Client: The site features a tryptophan on a strand, beside a helix. What suits it in this bacterial OmpA-like domain-containing protein?

Target: MDEGGKWTLKADFLFDFDKAVLNPQYYPMLDNVATVISQNPDLDVEIIGHTDSIGTPEYNSGLSVRRAQAVKTYLTNKGIAASRLSVKGMGESAPIASNTTREGRAKNRRVELNPIWR

Starting minibinder: SEEDLEEARELVRGIRKAAKTDPEAAKEYFRRLLELVERNPDGEEELLRDLAEAQMEAEKAGNPNIGKQILRAMSSSSKQMLTQFMSILLEAEQ

Predicted complex (target, then binder):
Amino acid sequence: MDEGGKWTLKADFLFDFDKAVLNPQYYPMLDNVATVISQNPDLDVEIIGHTDSIGTPEYNSGLSVRRAQAVKTYLTNKGIAASRLSVKGMGESAPIASNTTREGRAKNRRVELNPIWR
Amino acid sequence: SEEDLEEARELVRGIRKAAKTDPEAAKEYFRRLLELVERNPDGEEELLRDLAEAQMEAEKAGNPNIGKQILRAMSSSSKQMLTQFMSILLEAEQ
């Protein structure tokens, strides 16, 4: 049974279309993530980027990595040791909803934070 | 019990009022609230959602200290409760 559920961040809120630069409006949300990591020394976080299926798989793979890295960079700038944060990009390969609907594609455009308790 | 859940809702309201002006009272309210949540698992999600709303309200009002206090209390209580609270909080912020 999965006890460490993932925290999901909607990419459409974090980033402008086709970009990997964080929207400052959502810094407070990421500050809460940084606070939790800082307060729990035995917590590491895996940061996983995902896209929808629009565009090429190669492009989406790169975008997903760049988006996950932008989140990591923000957290390290808040003082989180880089060794506690890992980055992975899945591109379009791990959808959680249908890519045939606008609503499903919006759900697939996300960054997941996977808490790993040591 | 429904009585415990109503007390917990009142504690959340008290936390909103006390966090800036009476931090020792807010700490006591958090301690009691967590006791009620632990013995009322059927109501846990509702209470955590109320608490997430309280944190968002405080952040919008320019008072981030209530959020740090909530997260610290959760960190001291249970990894499972903290993980669930973060999921609820992040979903609500989006």

Consultant: Every structure and outcome here is computed, not measured. Mutations are in the binder, and the residues they touch are the target's. Each design builds on the best so far, the parent.

Client: Take glycine 43 to aspartate, leucine 90 to isoleucine, glutamate 91 to serine and glutamate 93 to glutamine. Only two touch the target: Leu90 against Trp7, Leu9, Met29 and Val33, and Glu93 against Met29, with a hydrogen bond to Asn32. How does recognition change?

Consultant: Predicted recognition improves, making this the parent. Ile90 lets go of Val33 and Gln93 of Asn32, while the binder's Thr83 gains Gly5 and a hydrogen bond to Trp117. No single mutation can take the credit.

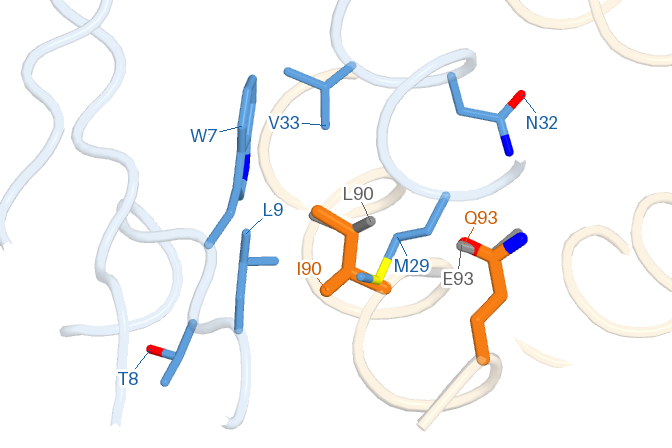
Leucine 90 to isoleucine and glutamate 93 to glutamine near Trp7, Met29 and Asn32, with old side chains gray, new ones orange and target residues blue. These views use one predicted model apiece and draw its polar contacts as dashes; the text goes by what most predictions agree on, which may be fewer bonds.

Client: Isoleucine 90 to lysine, where it rests on Trp7, Leu9 and Met29?

Consultant: Much affinity is predicted to be lost, and no reliable pose emerges. This greasy patch probably cannot accommodate a charge.

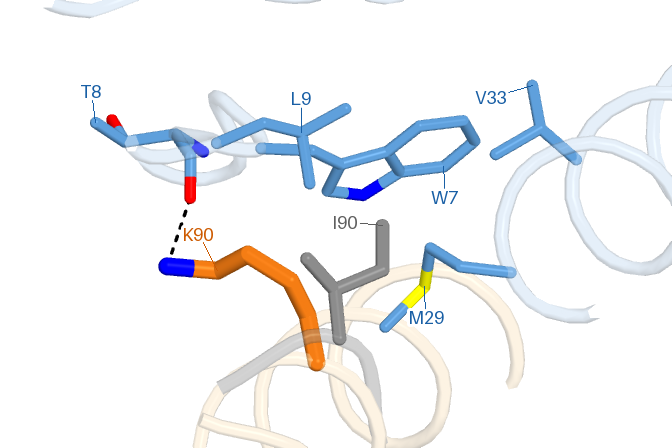
Isoleucine 90 to lysine beside Trp7, Leu9 and Met29.

Client: Glutamine 80 to proline, which starts without lasting contacts?

Consultant: Modelled binding is essentially the same, so the parent stays. Proline makes no lasting contact either, and may be tolerated because it sits near its helix's start.

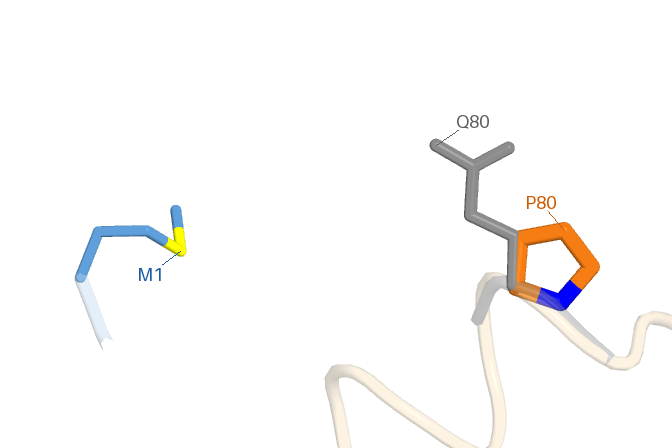
Glutamine 80 to proline, with the target's Met1.

Client: Leucine 71 to isoleucine, leucine 89 to histidine and glutamine 94 to tyrosine? Leu71 touches Thr35 and Val36, and Leu89 touches Asn32. Terminal Gln94 hydrogen-bonds to the backbone of Thr8 and Lys10 and contacts Leu9, Phe13 and Met29.

Consultant: Predicted recognition worsens sharply, with no dependable pose. Losing the glutamine's backbone bonds could matter, but three contacts change at once.

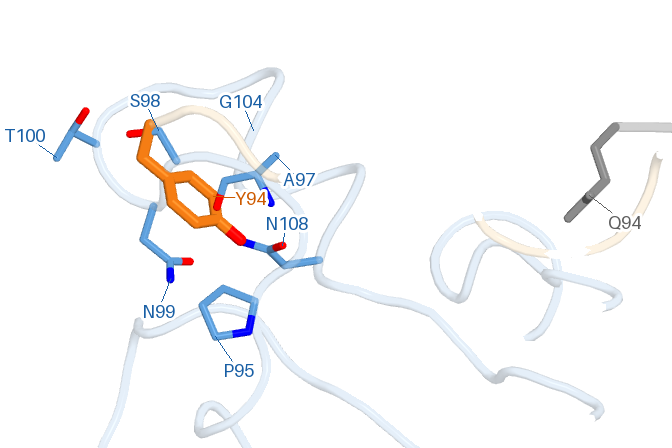
Glutamine 94 to tyrosine, overlaid on the parent's pose, with the target's Pro95, Ala97 and Asn99.

Client: Glutamate 59 to proline, at a hydrogen bond to Asn32?

Consultant: It loses predicted affinity. The bond disappears, although the binder's Gln93 picks up Asn32. Proline may also strain the third helix.

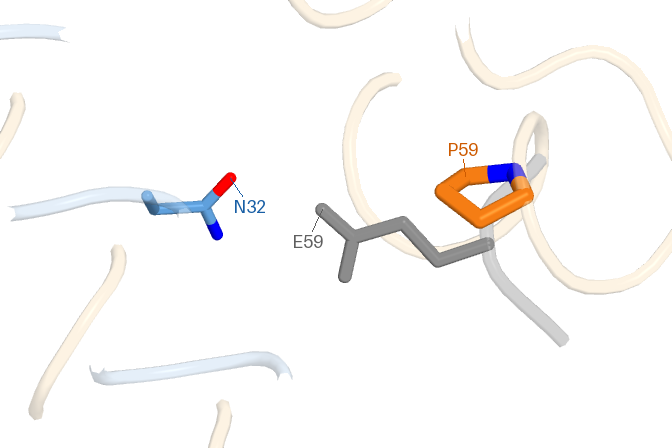
Glutamate 59 to proline near Asn32.

Client: Glutamine 55 to alanine, arginine 72 to tyrosine, isoleucine 90 to serine and glutamine 93 to tyrosine? These respectively hydrogen-bond to Asn32, engage Gln39, cover the Trp7 patch and touch Met29.

Consultant: Computed binding is lower. Both tyrosines make contacts and Ser90 bonds to Thr8's backbone, but position 90 leaves Leu9, and positions 55 and 59 lose their bonds to Asn32. Those losses plausibly outweigh the gains.

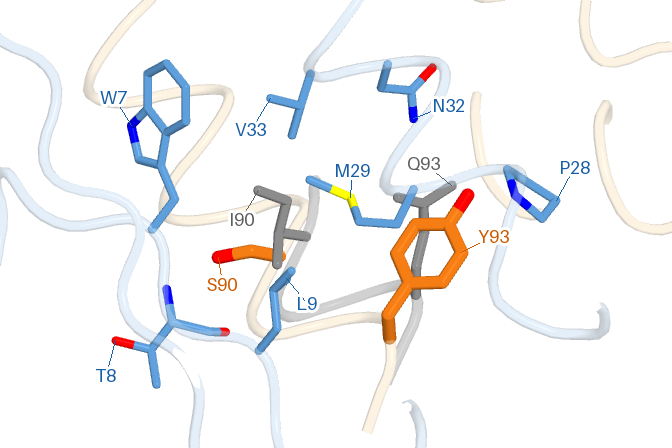
Isoleucine 90 to serine and glutamine 93 to tyrosine near Trp7, Thr8 and Met29.

Client: Lysine 79 to glutamate, methionine 86 to serine, isoleucine 90 to leucine and glutamine 93 to glutamate? Lys79 forms a salt bridge with Asp42 and leans on Trp117. Met86 contacts Trp7, Asn32, Val33 and Val36, while Ile90 and Gln93 share Met29.

Consultant: Recognition is predicted to be far worse, with no credible pose. The last two restore starting residues, so suspicion falls on an acid facing Asp42 and lost hydrophobic bulk at 86.

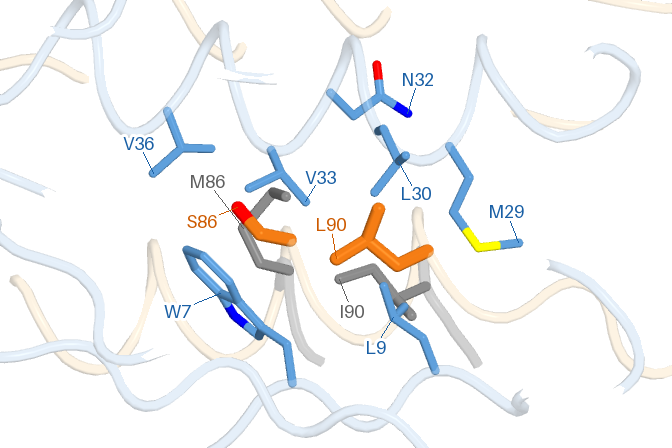
Isoleucine 90 to leucine and methionine 86 to serine near Trp7, Val33 and Val36.

Client: Glutamate 59 to glutamine, serine 75 to alanine and glutamine 84 to arginine? Glu59 hydrogen-bonds to Asn32 and Ser75 to Asn40; Gln84 has no regular partner.

Consultant: It gains predicted affinity and becomes the parent. Gln59 keeps Asn32 and also bonds to Pro28's backbone, since an amide can donate hydrogen bonds where a carboxylate cannot. The binder's Gln93 also reaches Asn32, while its Leu71 slackens. Ala75 only grazes Asn40, and Arg84 stays free. The new bonds may explain the gain, though no mutation is isolated.

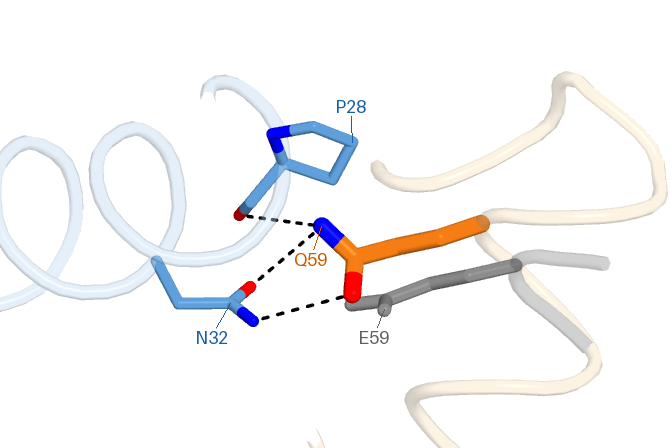
Glutamate 59 to glutamine beside Pro28 and Asn32.

Client: Arginine 72 to alanine, where it lies against Gln39?

Consultant: Expected binding is about the same, and the parent stands. Ala72 has a backbone hydrogen bond with Gln39, so the long side chain seems dispensable.

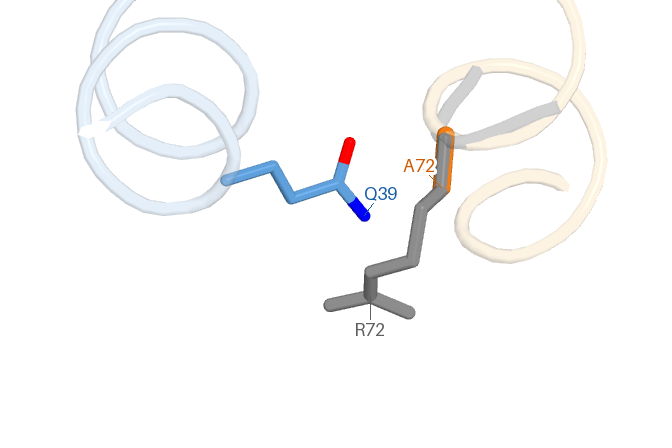
Arginine 72 to alanine beside Gln39.

Client: Alanine 75 to leucine, leucine 82 to tryptophan and methionine 86 to glutamine? Ala75 skims Asn40, Leu82 touches Val36 and Trp117, and Met86 spans Trp7 to Val36.

Consultant: Modelled recognition worsens greatly. Leu75 reaches Trp117 and Trp82 keeps leucine's partners, but Gln86 retains only Trp7. The binder shifts, breaking the hydrogen bonds from its Gln55 and Gln59. Crowding and added polarity may both contribute.

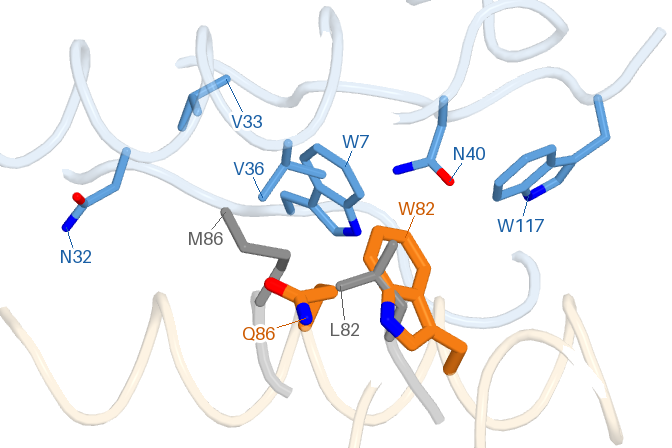
Leucine 82 to tryptophan and methionine 86 to glutamine near Trp7, Val36 and Trp117.

Client: Lysine 68 to arginine, methionine 86 to arginine and glutamine 94 to histidine? Lys68 meets Thr35 and Gln39, Met86 sits by Trp7 and the valines, and Gln94 holds the backbone of Thr8 and Lys10.

Consultant: Predicted affinity falls steeply, and the pose is uncertain. A charge against the valines is one likely cause.

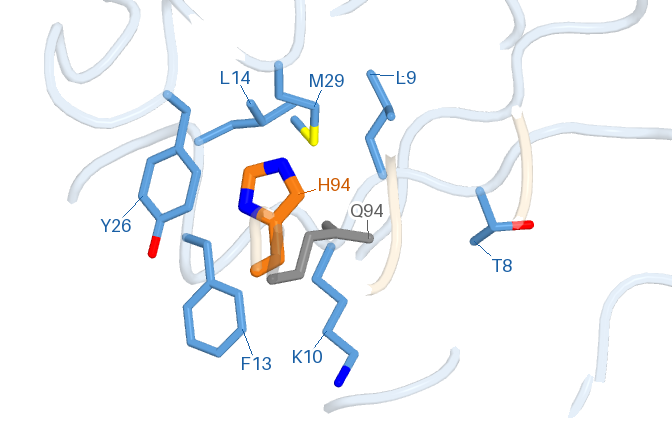
Glutamine 94 to histidine, overlaid on the parent's pose, near Thr8, Lys10 and Phe13.

Client: Arginine 72 to methionine, lysine 79 to leucine and methionine 86 to glutamine, which face Gln39, Asp42 and Trp7 respectively?

Consultant: Computed binding is much lower, without a trustworthy pose. Position 72 tolerates alanine, so the forfeited salt bridge and a polar residue at 86 are likelier causes.

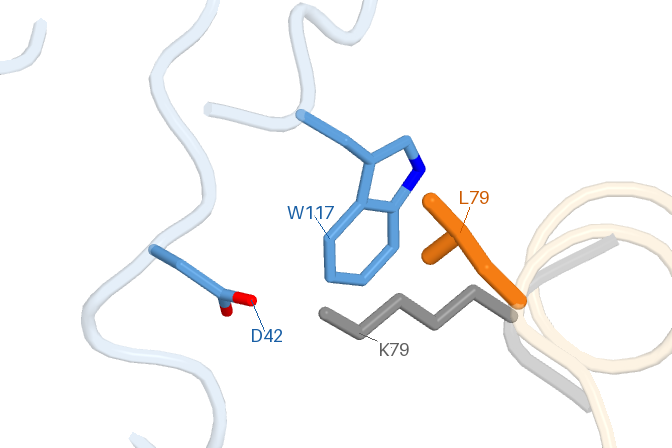
Lysine 79 to leucine, overlaid on the parent's pose, near Asp42 and Trp117.

Client: Glutamine 55 to asparagine, lysine 79 to proline, arginine 84 to lysine and methionine 86 to proline? Gln55 bonds to Asn32, Lys79 pairs with Asp42, Arg84 is free and Met86 covers Trp7.

Consultant: Predicted recognition deteriorates badly, leaving no convincing pose. The prolines remove two interface side chains and may distort the fifth helix.

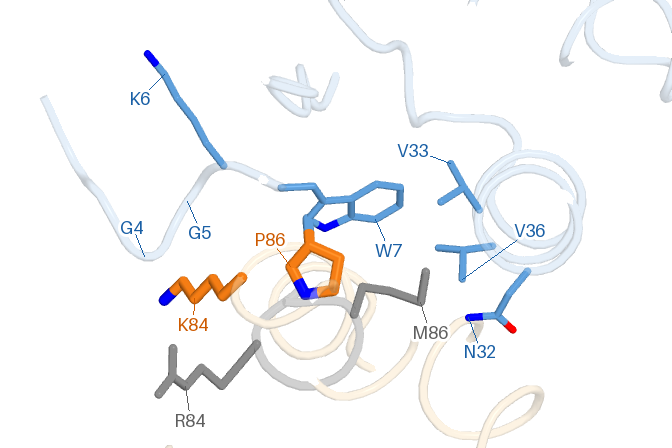
Methionine 86 to proline and arginine 84 to lysine near Lys6, Trp7 and Val33.

Client: Alanine 75 to tyrosine alone, at that light contact with Asn40?

Consultant: It loses a great deal of predicted affinity. Tyr75 touches Asn40 and Trp117 and hydrogen-bonds to Asp42, but the binder's Thr83 stops packing against Trp7. The ring may be too bulky for proper seating.

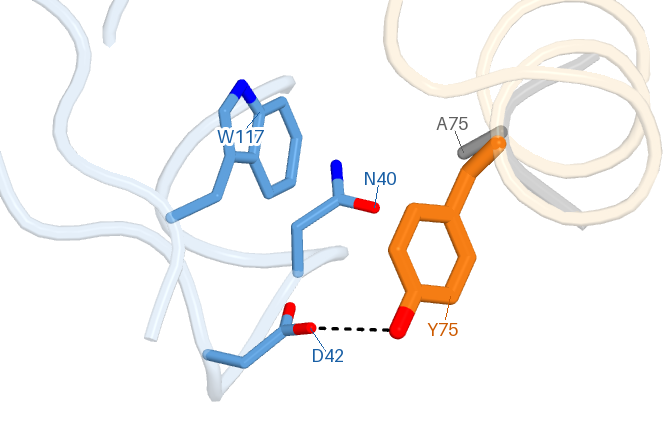
Alanine 75 to tyrosine among Asn40, Asp42 and Trp117.

Client: Leucine 71 to asparagine, lysine 79 to isoleucine, leucine 82 to isoleucine and isoleucine 90 to lysine? These respectively brush Thr35, pair with Asp42, touch Val36 and Trp117, and cover Leu9.

Consultant: Modelled binding is far lower, with no settled pose. Lys90 does comparable harm alone, so this says little about the others.

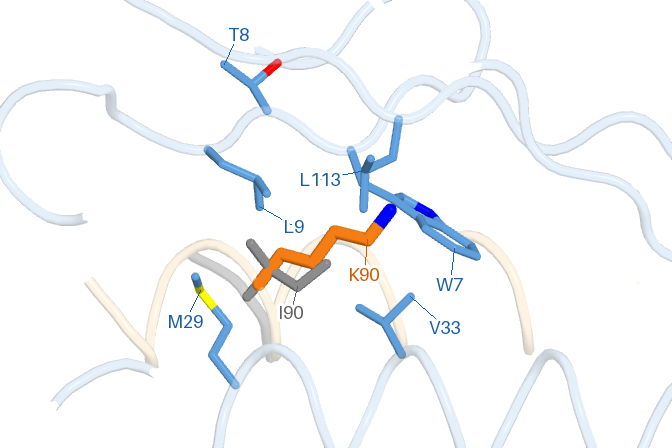
Isoleucine 90 to lysine, overlaid on the parent's pose, near Trp7, Leu9 and Met29.

Client: Glutamine 55 to valine, alanine 75 to methionine and methionine 86 to arginine, which meet Asn32, Asn40 and Trp7 respectively?

Consultant: Expected recognition is much worse, and the placement is unreliable. A lost hydrogen bond, bulk at 75 and charge at 86 could each contribute.

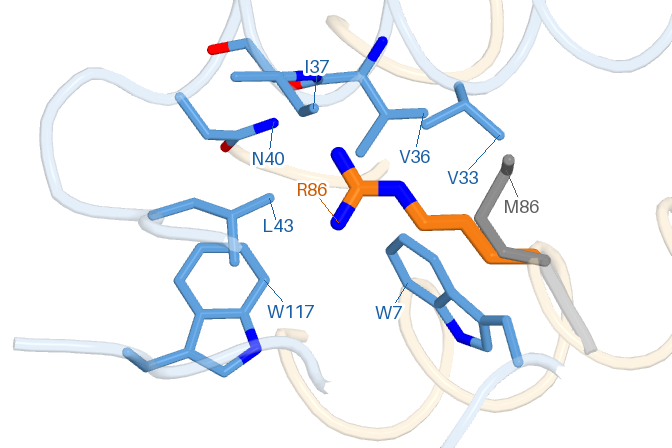
Methionine 86 to arginine, overlaid on the parent's pose, near Trp7, Val33 and Val36.

Client: Alanine 75 to asparagine, again at the edge of Asn40?

Consultant: It loses predicted affinity, though less than with tyrosine. Asn75 hydrogen-bonds to Asn40, and the binder's Leu71 regains Thr35 and Val36. These contacts don't explain the loss; perhaps only small residues fit comfortably.

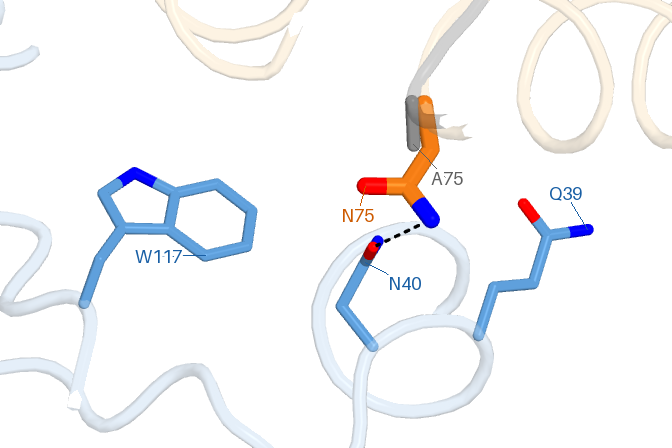
Alanine 75 to asparagine near Gln39, Asn40 and Trp117.

Client: Isoleucine 70 to threonine, in the fourth helix with no persistent target contact?

Consultant: Predicted binding is higher, and the mutation is kept. Thr70 has no persistent contact either, so the interface offers no explanation.

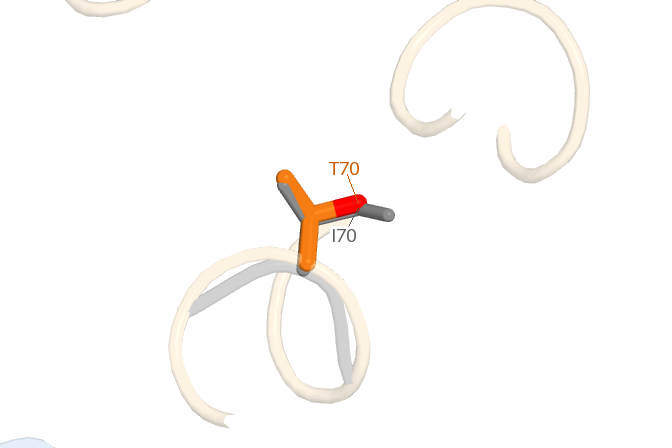
Isoleucine 70 to threonine, with no target residue close enough to draw.

Client: Which design is best overall?

Consultant: That one, predicted to bind far better than the start, with a confidently modelled interface. It carries Asp43, Gln59, Thr70, Ala75, Arg84, Ile90, Ser91 and Gln93.

Final sequence: SEEDLEEARELVRGIRKAAKTDPEAAKEYFRRLLELVERNPDDEEELLRDLAEAQMEAQKAGNPNIGKQTLRAMASSSKQMLTRFMSILISAQQ

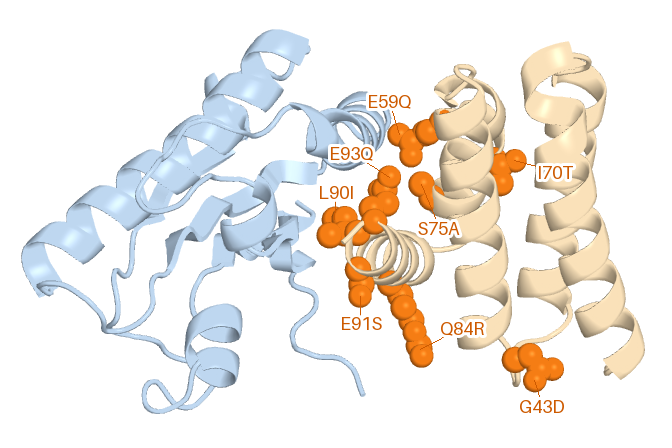
The final complex, target pale blue and binder pale orange, with side chains that differ from the start as orange spheres.

Client: What does this target want from a binder?

Consultant: The predictions favor hydrophobic Leu82, Met86 and Ile90 on the binder's fifth helix, covering the target's Trp7, Leu9, Met29, Val33, Val36 and Trp117. Around them, they favor glutamines at 55, 59 and 93 bonding to Asn32, Thr83 bonding to both tryptophans, Lys79 pairing with Asp42, and Gln94 holding the strand's backbone. The evidence for 79, 82, 86 and 94 comes only from combined mutations.

They disfavor lysine at 90, proline at 59 and probably polar residues at 86. Position 75 fares best small, even when a larger side chain adds contacts.